The surface this binder covers is made of loops and adjoining strands, with exposed hydrophobic side chains among charged ones. It belongs to a carboxyltransferase domain-containing protein from Spirosomataceae, and the sequence here may be just one domain.

Target: MNYRIHPLSENAITLYFEQKISPEINDLVIASCLWIEENSFPGFIEVVPAYASLTVFYDLVELINQGYKSPFLFVKSKMQEIPFESLKTGNKPKNLIEIPVEYSGEDLQIVGRHSKLSEKEIIKLHTEPEYRVYMMGFLPGFAYMGGLNQKLATPRKKKPRLKVPAGSVGIAGAQTGIYPLESPGGWQLIGHTDKKLFDPSDRKLSLLSTGDYVKFKAV

The starting design is a three-helix minibinder of 69 residues: DDEDEEIKKYLEKLLEVYKNIIKLFKKEGRDVSDFAVYKRLKGVKDEFGNDLKALKELYEELKDTFKLP

Here is the predicted structure of the unmutated complex.
Amino acid sequence: MNYRIHPLSENAITLYFEQKISPEINDLVIASCLWIEENSFPGFIEVVPAYASLTVFYDLVELINQGYKSPFLFVKSKMQEIPFESLKTGNKPKNLIEIPVEYSGEDLQIVGRHSKLSEKEIIKLHTEPEYRVYMMGFLPGFAYMGGLNQKLATPRKKKPRLKVPAGSVGIAGAQTGIYPLESPGGWQLIGHTDKKLFDPSDRKLSLLSTGDYVKFKAV
Amino acid sequence: DDEDEEIKKYLEKLLEVYKNIIKLFKKEGRDVSDFAVYKRLKGVKDEFGNDLKALKELYEELKDTFKLP
Repeated sequence: MNYRIHPLSENAITLYFEQKISPEINDLVIASCLWIEENSFPGFIEVVPAYASLTVFYDLVELINQGYKSPFLFVKSKMQEIPFESLKTGNKPKNLIEIPVEYSGEDLQIVGRHSKLSEKEIIKLHTEPEYRVYMMGFLPGFAYMGGLNQKLATPRKKKPRLKVPAGSVGIAGAQTGIYPLESPGGWQLIGHTDKKLFDPSDRKLSLLSTGDYVKFKAV
Repeated sequence: DDEDEEIKKYLEKLLEVYKNIIKLFKKEGRDVSDFAVYKRLKGVKDEFGNDLKALKELYEELKDTFKLP
């Protein structure tokens, strides 16, 4: 198994797999994160998946106080203990969630100008993929999704809106996603869904989970 | 300076808010293992950096949404 480990900061280390769009690699990322959480070590705070990498955060001060002269090398050694060959991956059934989207977002024209695409072409390219949820984060119910067509990639706004409505569908760089709650945000808003992404009264809490697939449907 | 100290204050407040949200749902027997809410300061920092106005707004929105003290 090919991977590289590099420091992200004094208290964070990232393990990089092959950087390609592969559900098998992402399954490995998710399984590796679960293993680390089940087999944690002194100073472990959390592990965060990305599509083809994972980052371990740790308490630098705690490790120094416990006598570890190089917290980086200690944590790196723990990440190298991940049993990649015996991790159970790829056995889970695909959970595909269809999300209806009204493509009337304020920033459709900005995305179109940047991409040199019509609104019809943007909608076609945005609805075509099945997006993989590789991480939950930022807000309760906020799913980071991989699979955005590169032609749609558009930088986030320089100055975020202070109030982005819940249900707003956006693009930021090579990512797409849905705001589950009203919040500040700088994503280019291309549409809106009435689907509840987060419901504190629902036993499941969020509509989406890591490993789910999303298909957008224009309405 | 005073703005830097205020930013640190709101990042600490946001961390505590996320911890309380996780505790709330764990107490209700909800599965939060796939829910990376605790890790949200990285996401918050990535989205806003040190934009104090955005940090304050996010903090107030989360407190209101989850009815936190």

All structures and outcomes below are predictions from a structural model, and none has been verified by experiment. Each round makes mutations in the template, the best binder so far.

Problem: Round 1 combines F25V, G43D and F66Y. Binder F25 rests on target F198, P200 and L205, G43 grazes target F138 and Y144, and F66 meets target P140, L181 and F198. What happens?

Solution: Predicted binding is greatly reduced, and the binder cannot be placed reliably. Shrinking a hydrophobic side chain or bringing polar groups against nonpolar surface could be responsible, but the three effects cannot be separated.

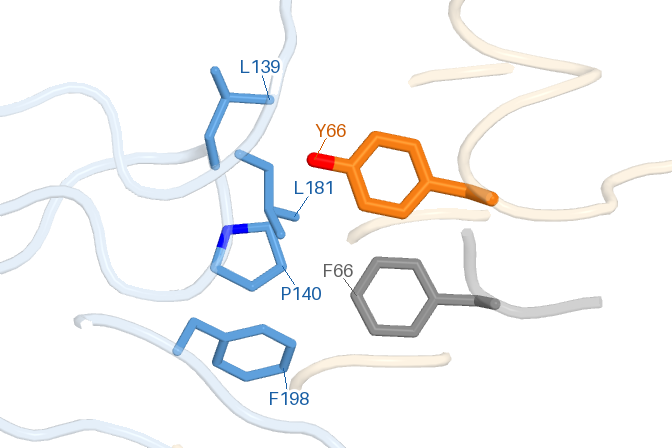
F66Y near target L139, P140, L181 and F198, with the old side chain gray, the new one orange and target residues blue. Here and below, any dashes link polar atoms that lie close in one sampled model; the text follows the consensus of the predictions, so the two can differ.

Problem: Binder K42, in helix 2, has no lasting contact with the target. What does K42R do?

Solution: The variant is a far poorer predicted binder, with no dependable pose. The contacts do not explain why.

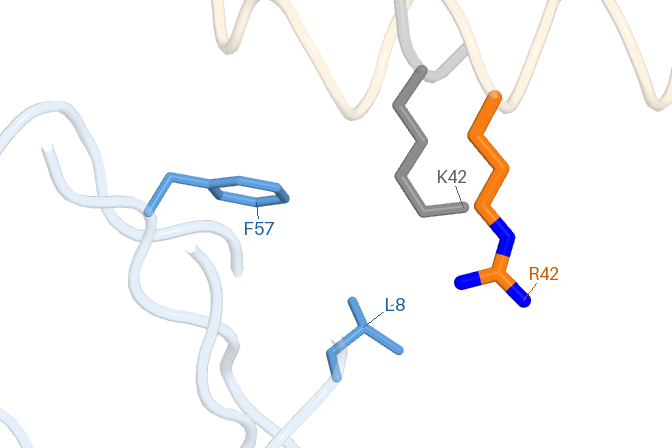
K42R beside target L8 and F57.

Problem: Binder R40, in the same helix, also lacks a steady partner. How does R40S fare?

Solution: Predicted binding is improved, and this becomes the template. S40 forms a backbone-to-backbone hydrogen bond with target F138. Binder Y18 now packs against that residue too, while binder A36 and V37 engage target E46. A small side chain probably lets the helix settle closer.

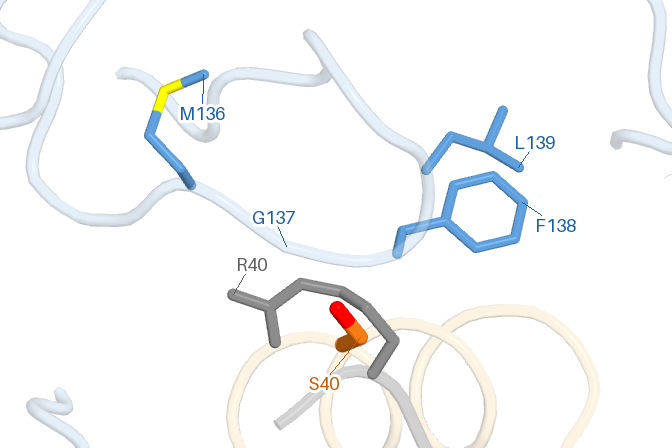
R40S with target M136, G137, F138 and L139.

Problem: Binder K53, in helix 3, leans on target L162. What follows from K53W?

Solution: The design is predicted to bind far worse, and its placement is uncertain. A broad, rigid ring may not fit where flexible lysine does.

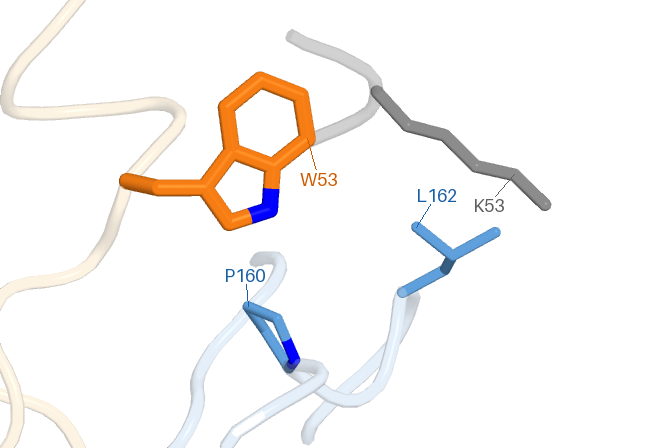
K53W, overlaid on the earlier design's pose, near target P160 and L162.

Problem: Round 5 pairs K39E with K53E. In helix 2, K39 makes a salt bridge with target E37, hydrogen-bonds through backbone to target E46 and touches target V48 and M135. K53 still lies on target L162. What does reversing both charges do?

Solution: It gives a better predicted binder, and both mutations are kept. The glutamates preserve the hydrophobic contacts, and binder E53 and D51 both gain salt bridges to target K159, although the packing gained by binder Y18 and A36 disappears. Charge pairing plausibly helps, but neither mutation is tested alone.

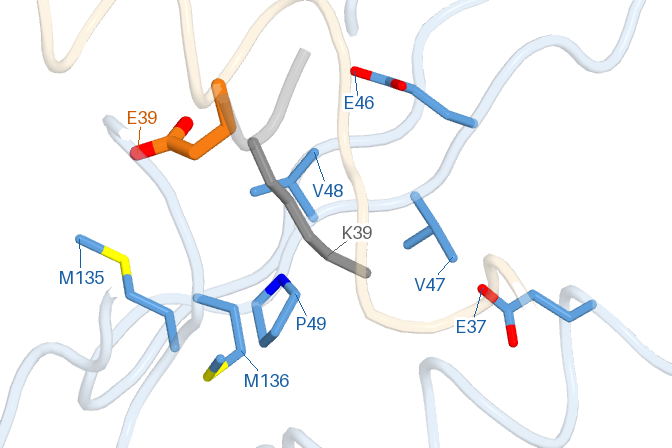
K39E among target E37, E46, V48 and M135.

Problem: What about D4E with E61R? D4, in helix 1, has no steady target contact. E61, in helix 3, forms a salt bridge with target K163 but sits against the like-charged target E182.

Solution: Predicted binding is essentially unchanged, so the template stays. E4 finds no partner. R61 pairs with target E182 but lies near the positive K163, which also loses its bridge to binder E57. One repulsion seems to replace another.

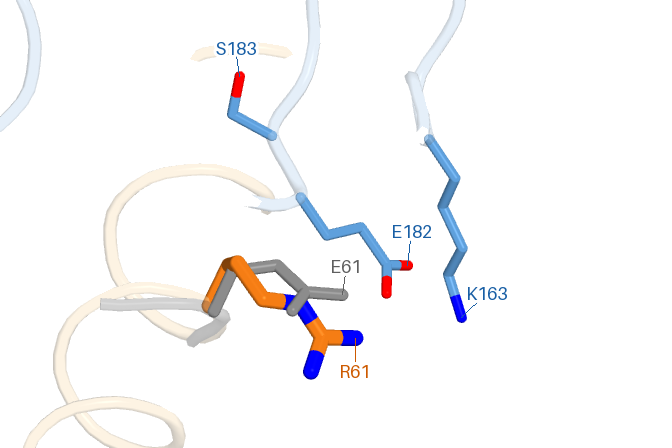
E61R with target K163, E182 and S183.

Problem: Binder V44, in helix 2, touches target F138, while E53 reaches target K159 and L162. How do V44L and E53D affect the design?

Solution: It is predicted to bind worse. L44 still meets target F138, and D53 keeps the salt bridge but leaves target L162. Binder F48 also loses target G185. Aspartate's shorter reach or leucine's extra bulk could be the cause.

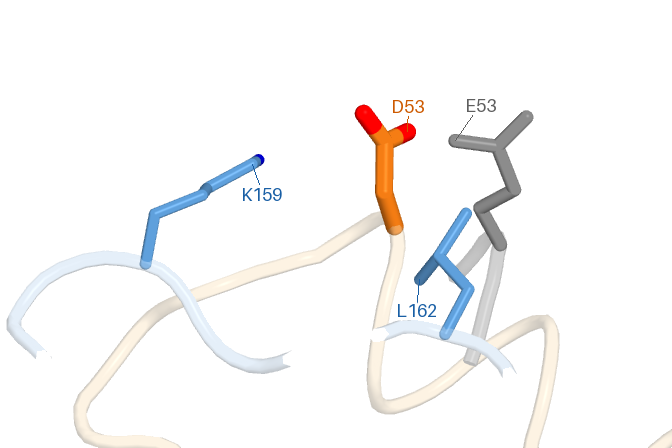
E53D beside target K159 and L162.

Problem: Round 8 makes Y38R and E61I. Y38, in helix 2, lies against target E46 and has a backbone hydrogen bond to it, while E61 adjoins target K163 and E182. What is the result?

Solution: Predicted binding is reduced. R38 only brushes target E46, and binder V37 loses its bond there. I61 contacts target E182 and S183 but cannot form a salt bridge. Lost polar contacts at either site may matter.

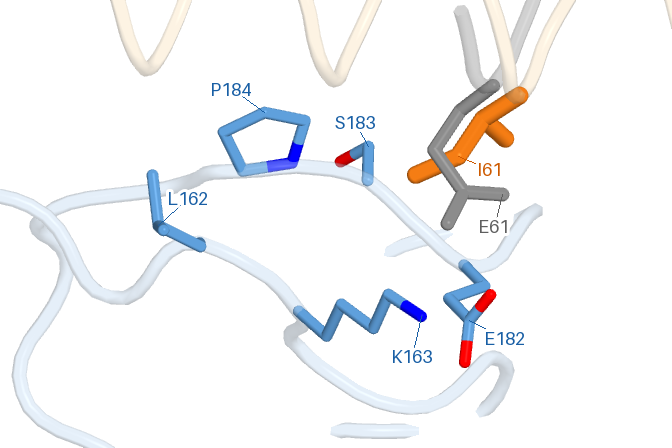
E61I near target K163, E182, S183 and P184.

Problem: Binder D34, in the loop after helix 1, touches target M136 and S209 and hydrogen-bonds to the latter. What comes of D34E, one carbon longer?

Solution: This is a much poorer predicted binder. E34 keeps the packing but not the hydrogen bond. Farther away, binder E47 loses its bond to target W187, and binder E53 its bridge to target K159. On this template, the extra length may shift the whole binder.

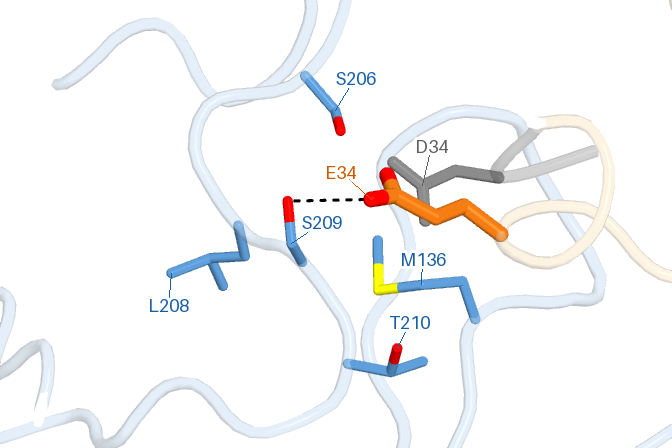
D34E with target M136, S206, L208, S209 and T210.

Problem: Round 10 combines Y38R with E61M, again replacing the tyrosine on target E46 and the glutamate by target K163 and E182. How does it compare with the template?

Solution: It is predicted to bind worse. R38 lies on target L8 and F57, and M61 on target S183. Binder E39 leaves target V48. As in round 8, backbone bonds to target E46 and the salt bridge from binder position 61 vanish together, so either loss could count.

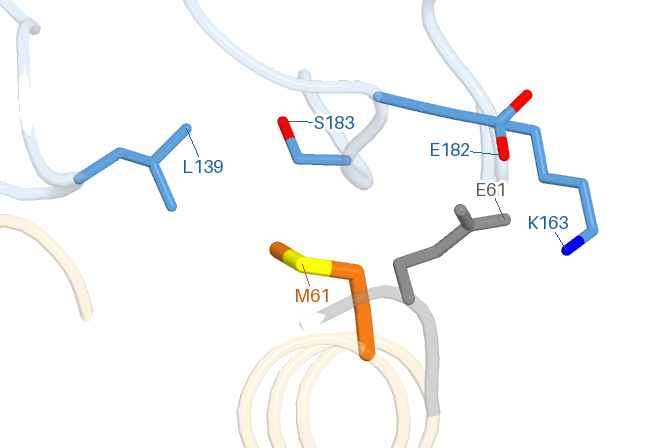
E61M near target L139, K163, E182 and S183.

Problem: What does E61R do alone, at that same spot beside target K163 and E182?

Solution: Predicted binding stays about level, and the mutation is not kept. R61 again bridges to target E182, while binder E57 loses target K163. With neighbors of both signs, either charge appears to be a compromise.

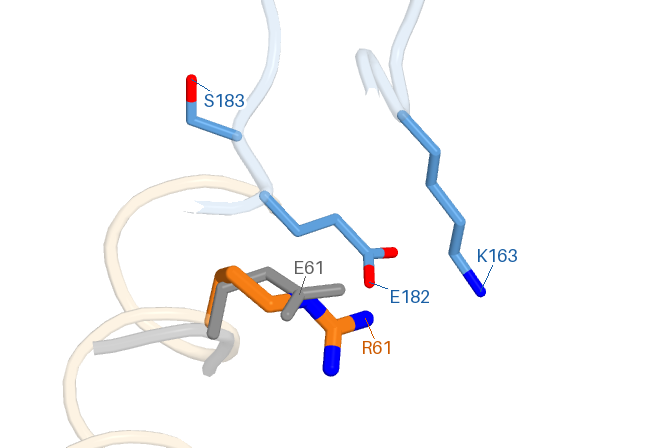
E61R beside target K163, E182 and S183.

Problem: Round 12 brings A36S, G43L and F48L. Loop residue A36 skims target E46 and V48. In helix 2, G43 hardly reaches target F138 and Y144, and F48 covers target F138, P160, P184 and G185. What happens?

Solution: Predicted binding is improved, and all three enter the template. S36 hydrogen-bonds to target E46, L43 nestles against target M135, G137, F138 and Y144, and L48 retains the old contacts except target G185. Binder G29 and D31 add backbone bonds to target R203, and binder Y18 packs against target F138 again. Filling the space beside glycine is a plausible contributor, though no single mutation can be credited.

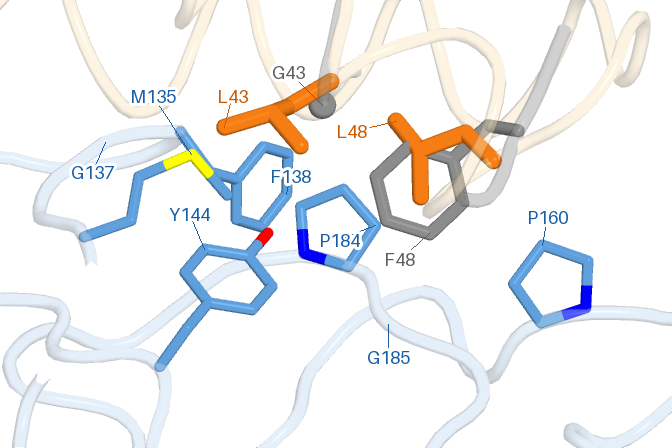
F48L and G43L among target M135, F138, Y144, P160 and P184.

Problem: In this template, D34 still contacts target M136 and S209, and Y38 spans target I45, E46 and F57. What do D34E and Y38R do here?

Solution: Predicted binding is about unchanged, and neither is adopted. E34 hydrogen-bonds to target T210. R38 keeps only target F57, and binder V37 and E39 lose their backbone bonds to target E46. The revised interface may be more tolerant of such losses.

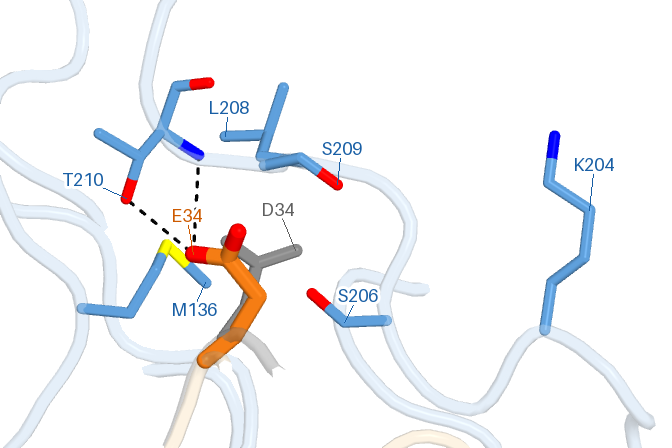
D34E near target M136, K204, S209 and T210.

Problem: How does this template respond to D34E alone, replacing the aspartate bonded to target S209?

Solution: Predicted binding hardly moves, so D34 stays. E34 bonds to target T210, which may supply the compensation missing in round 9. Comparison with round 13 also suggests that Y38R costs little on this template.

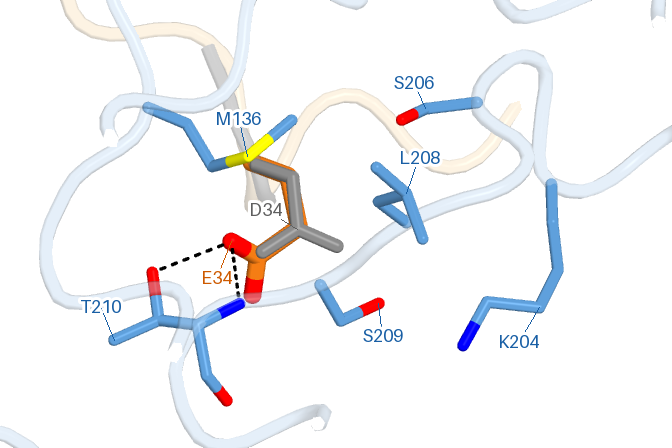
D34E beside target M136, L208, S209 and T210.

Problem: Binder E53 pairs with target K159 and rests on target L162. What is the effect of E53F?

Solution: Predicted binding is sharply reduced, with no trustworthy pose. Phenylalanine cannot make the salt bridge, but tryptophan also fares badly in place of lysine, so aromatic bulk itself is probably unwelcome.

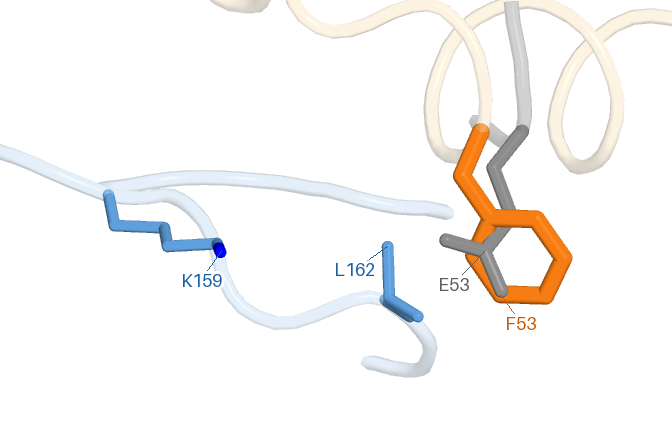
E53F with target K159 and L162.

Problem: Binder V37, at the start of helix 2, makes a backbone hydrogen bond to target E46. How does V37P fare?

Solution: The design is predicted to bind about as well, and the template stands. Proline has no amide hydrogen to donate and scarcely meets target E46, and binder Y38 loses its bond there too. Proline's good fit at helix starts may offset this.

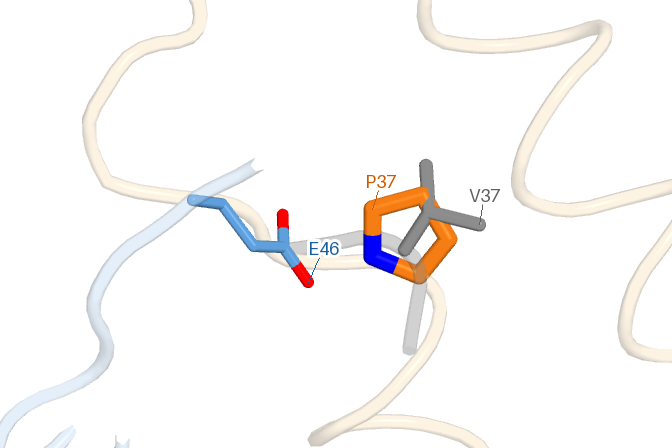
V37P beside target E46.

The best design is that of round 12, a far better predicted binder than the start, with a confidently modelled interface. It carries A36S, K39E, R40S, G43L, F48L and K53E: DDEDEEIKKYLEKLLEVYKNIIKLFKKEGRDVSDFSVYESLKLVKDELGNDLEALKELYEELKDTFKLP

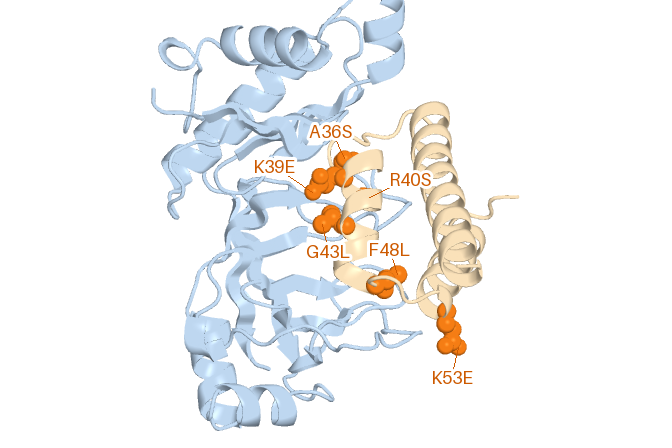
The final complex, with the target pale blue, the binder pale orange and side chains that differ from the start as orange spheres.

The predictions favor a binder that surrounds target F138 with hydrophobic side chains, here Y18, L43, V44, L48 and L58, with a small serine at position 40 allowing close approach. Binder F25, F35 and F66 cover the patch around target P140 and F198. Polar contacts complete the interface: binder residues 36 to 39 hydrogen-bond to target E46, and the acidic binder residues E47, D51, E53 and E57 pair with target R156, K159 and K163.

On the binder, either charge serves at position 61, and aspartate is the safer choice at 34, where glutamate's effect depends on the template. The predictions argue against aromatics at 53 and arginine at 42. Less certainly, since these mutations come only in combinations, they also disfavor nonpolar residues at 61, V44L with E53D, and F25V with G43D and F66Y.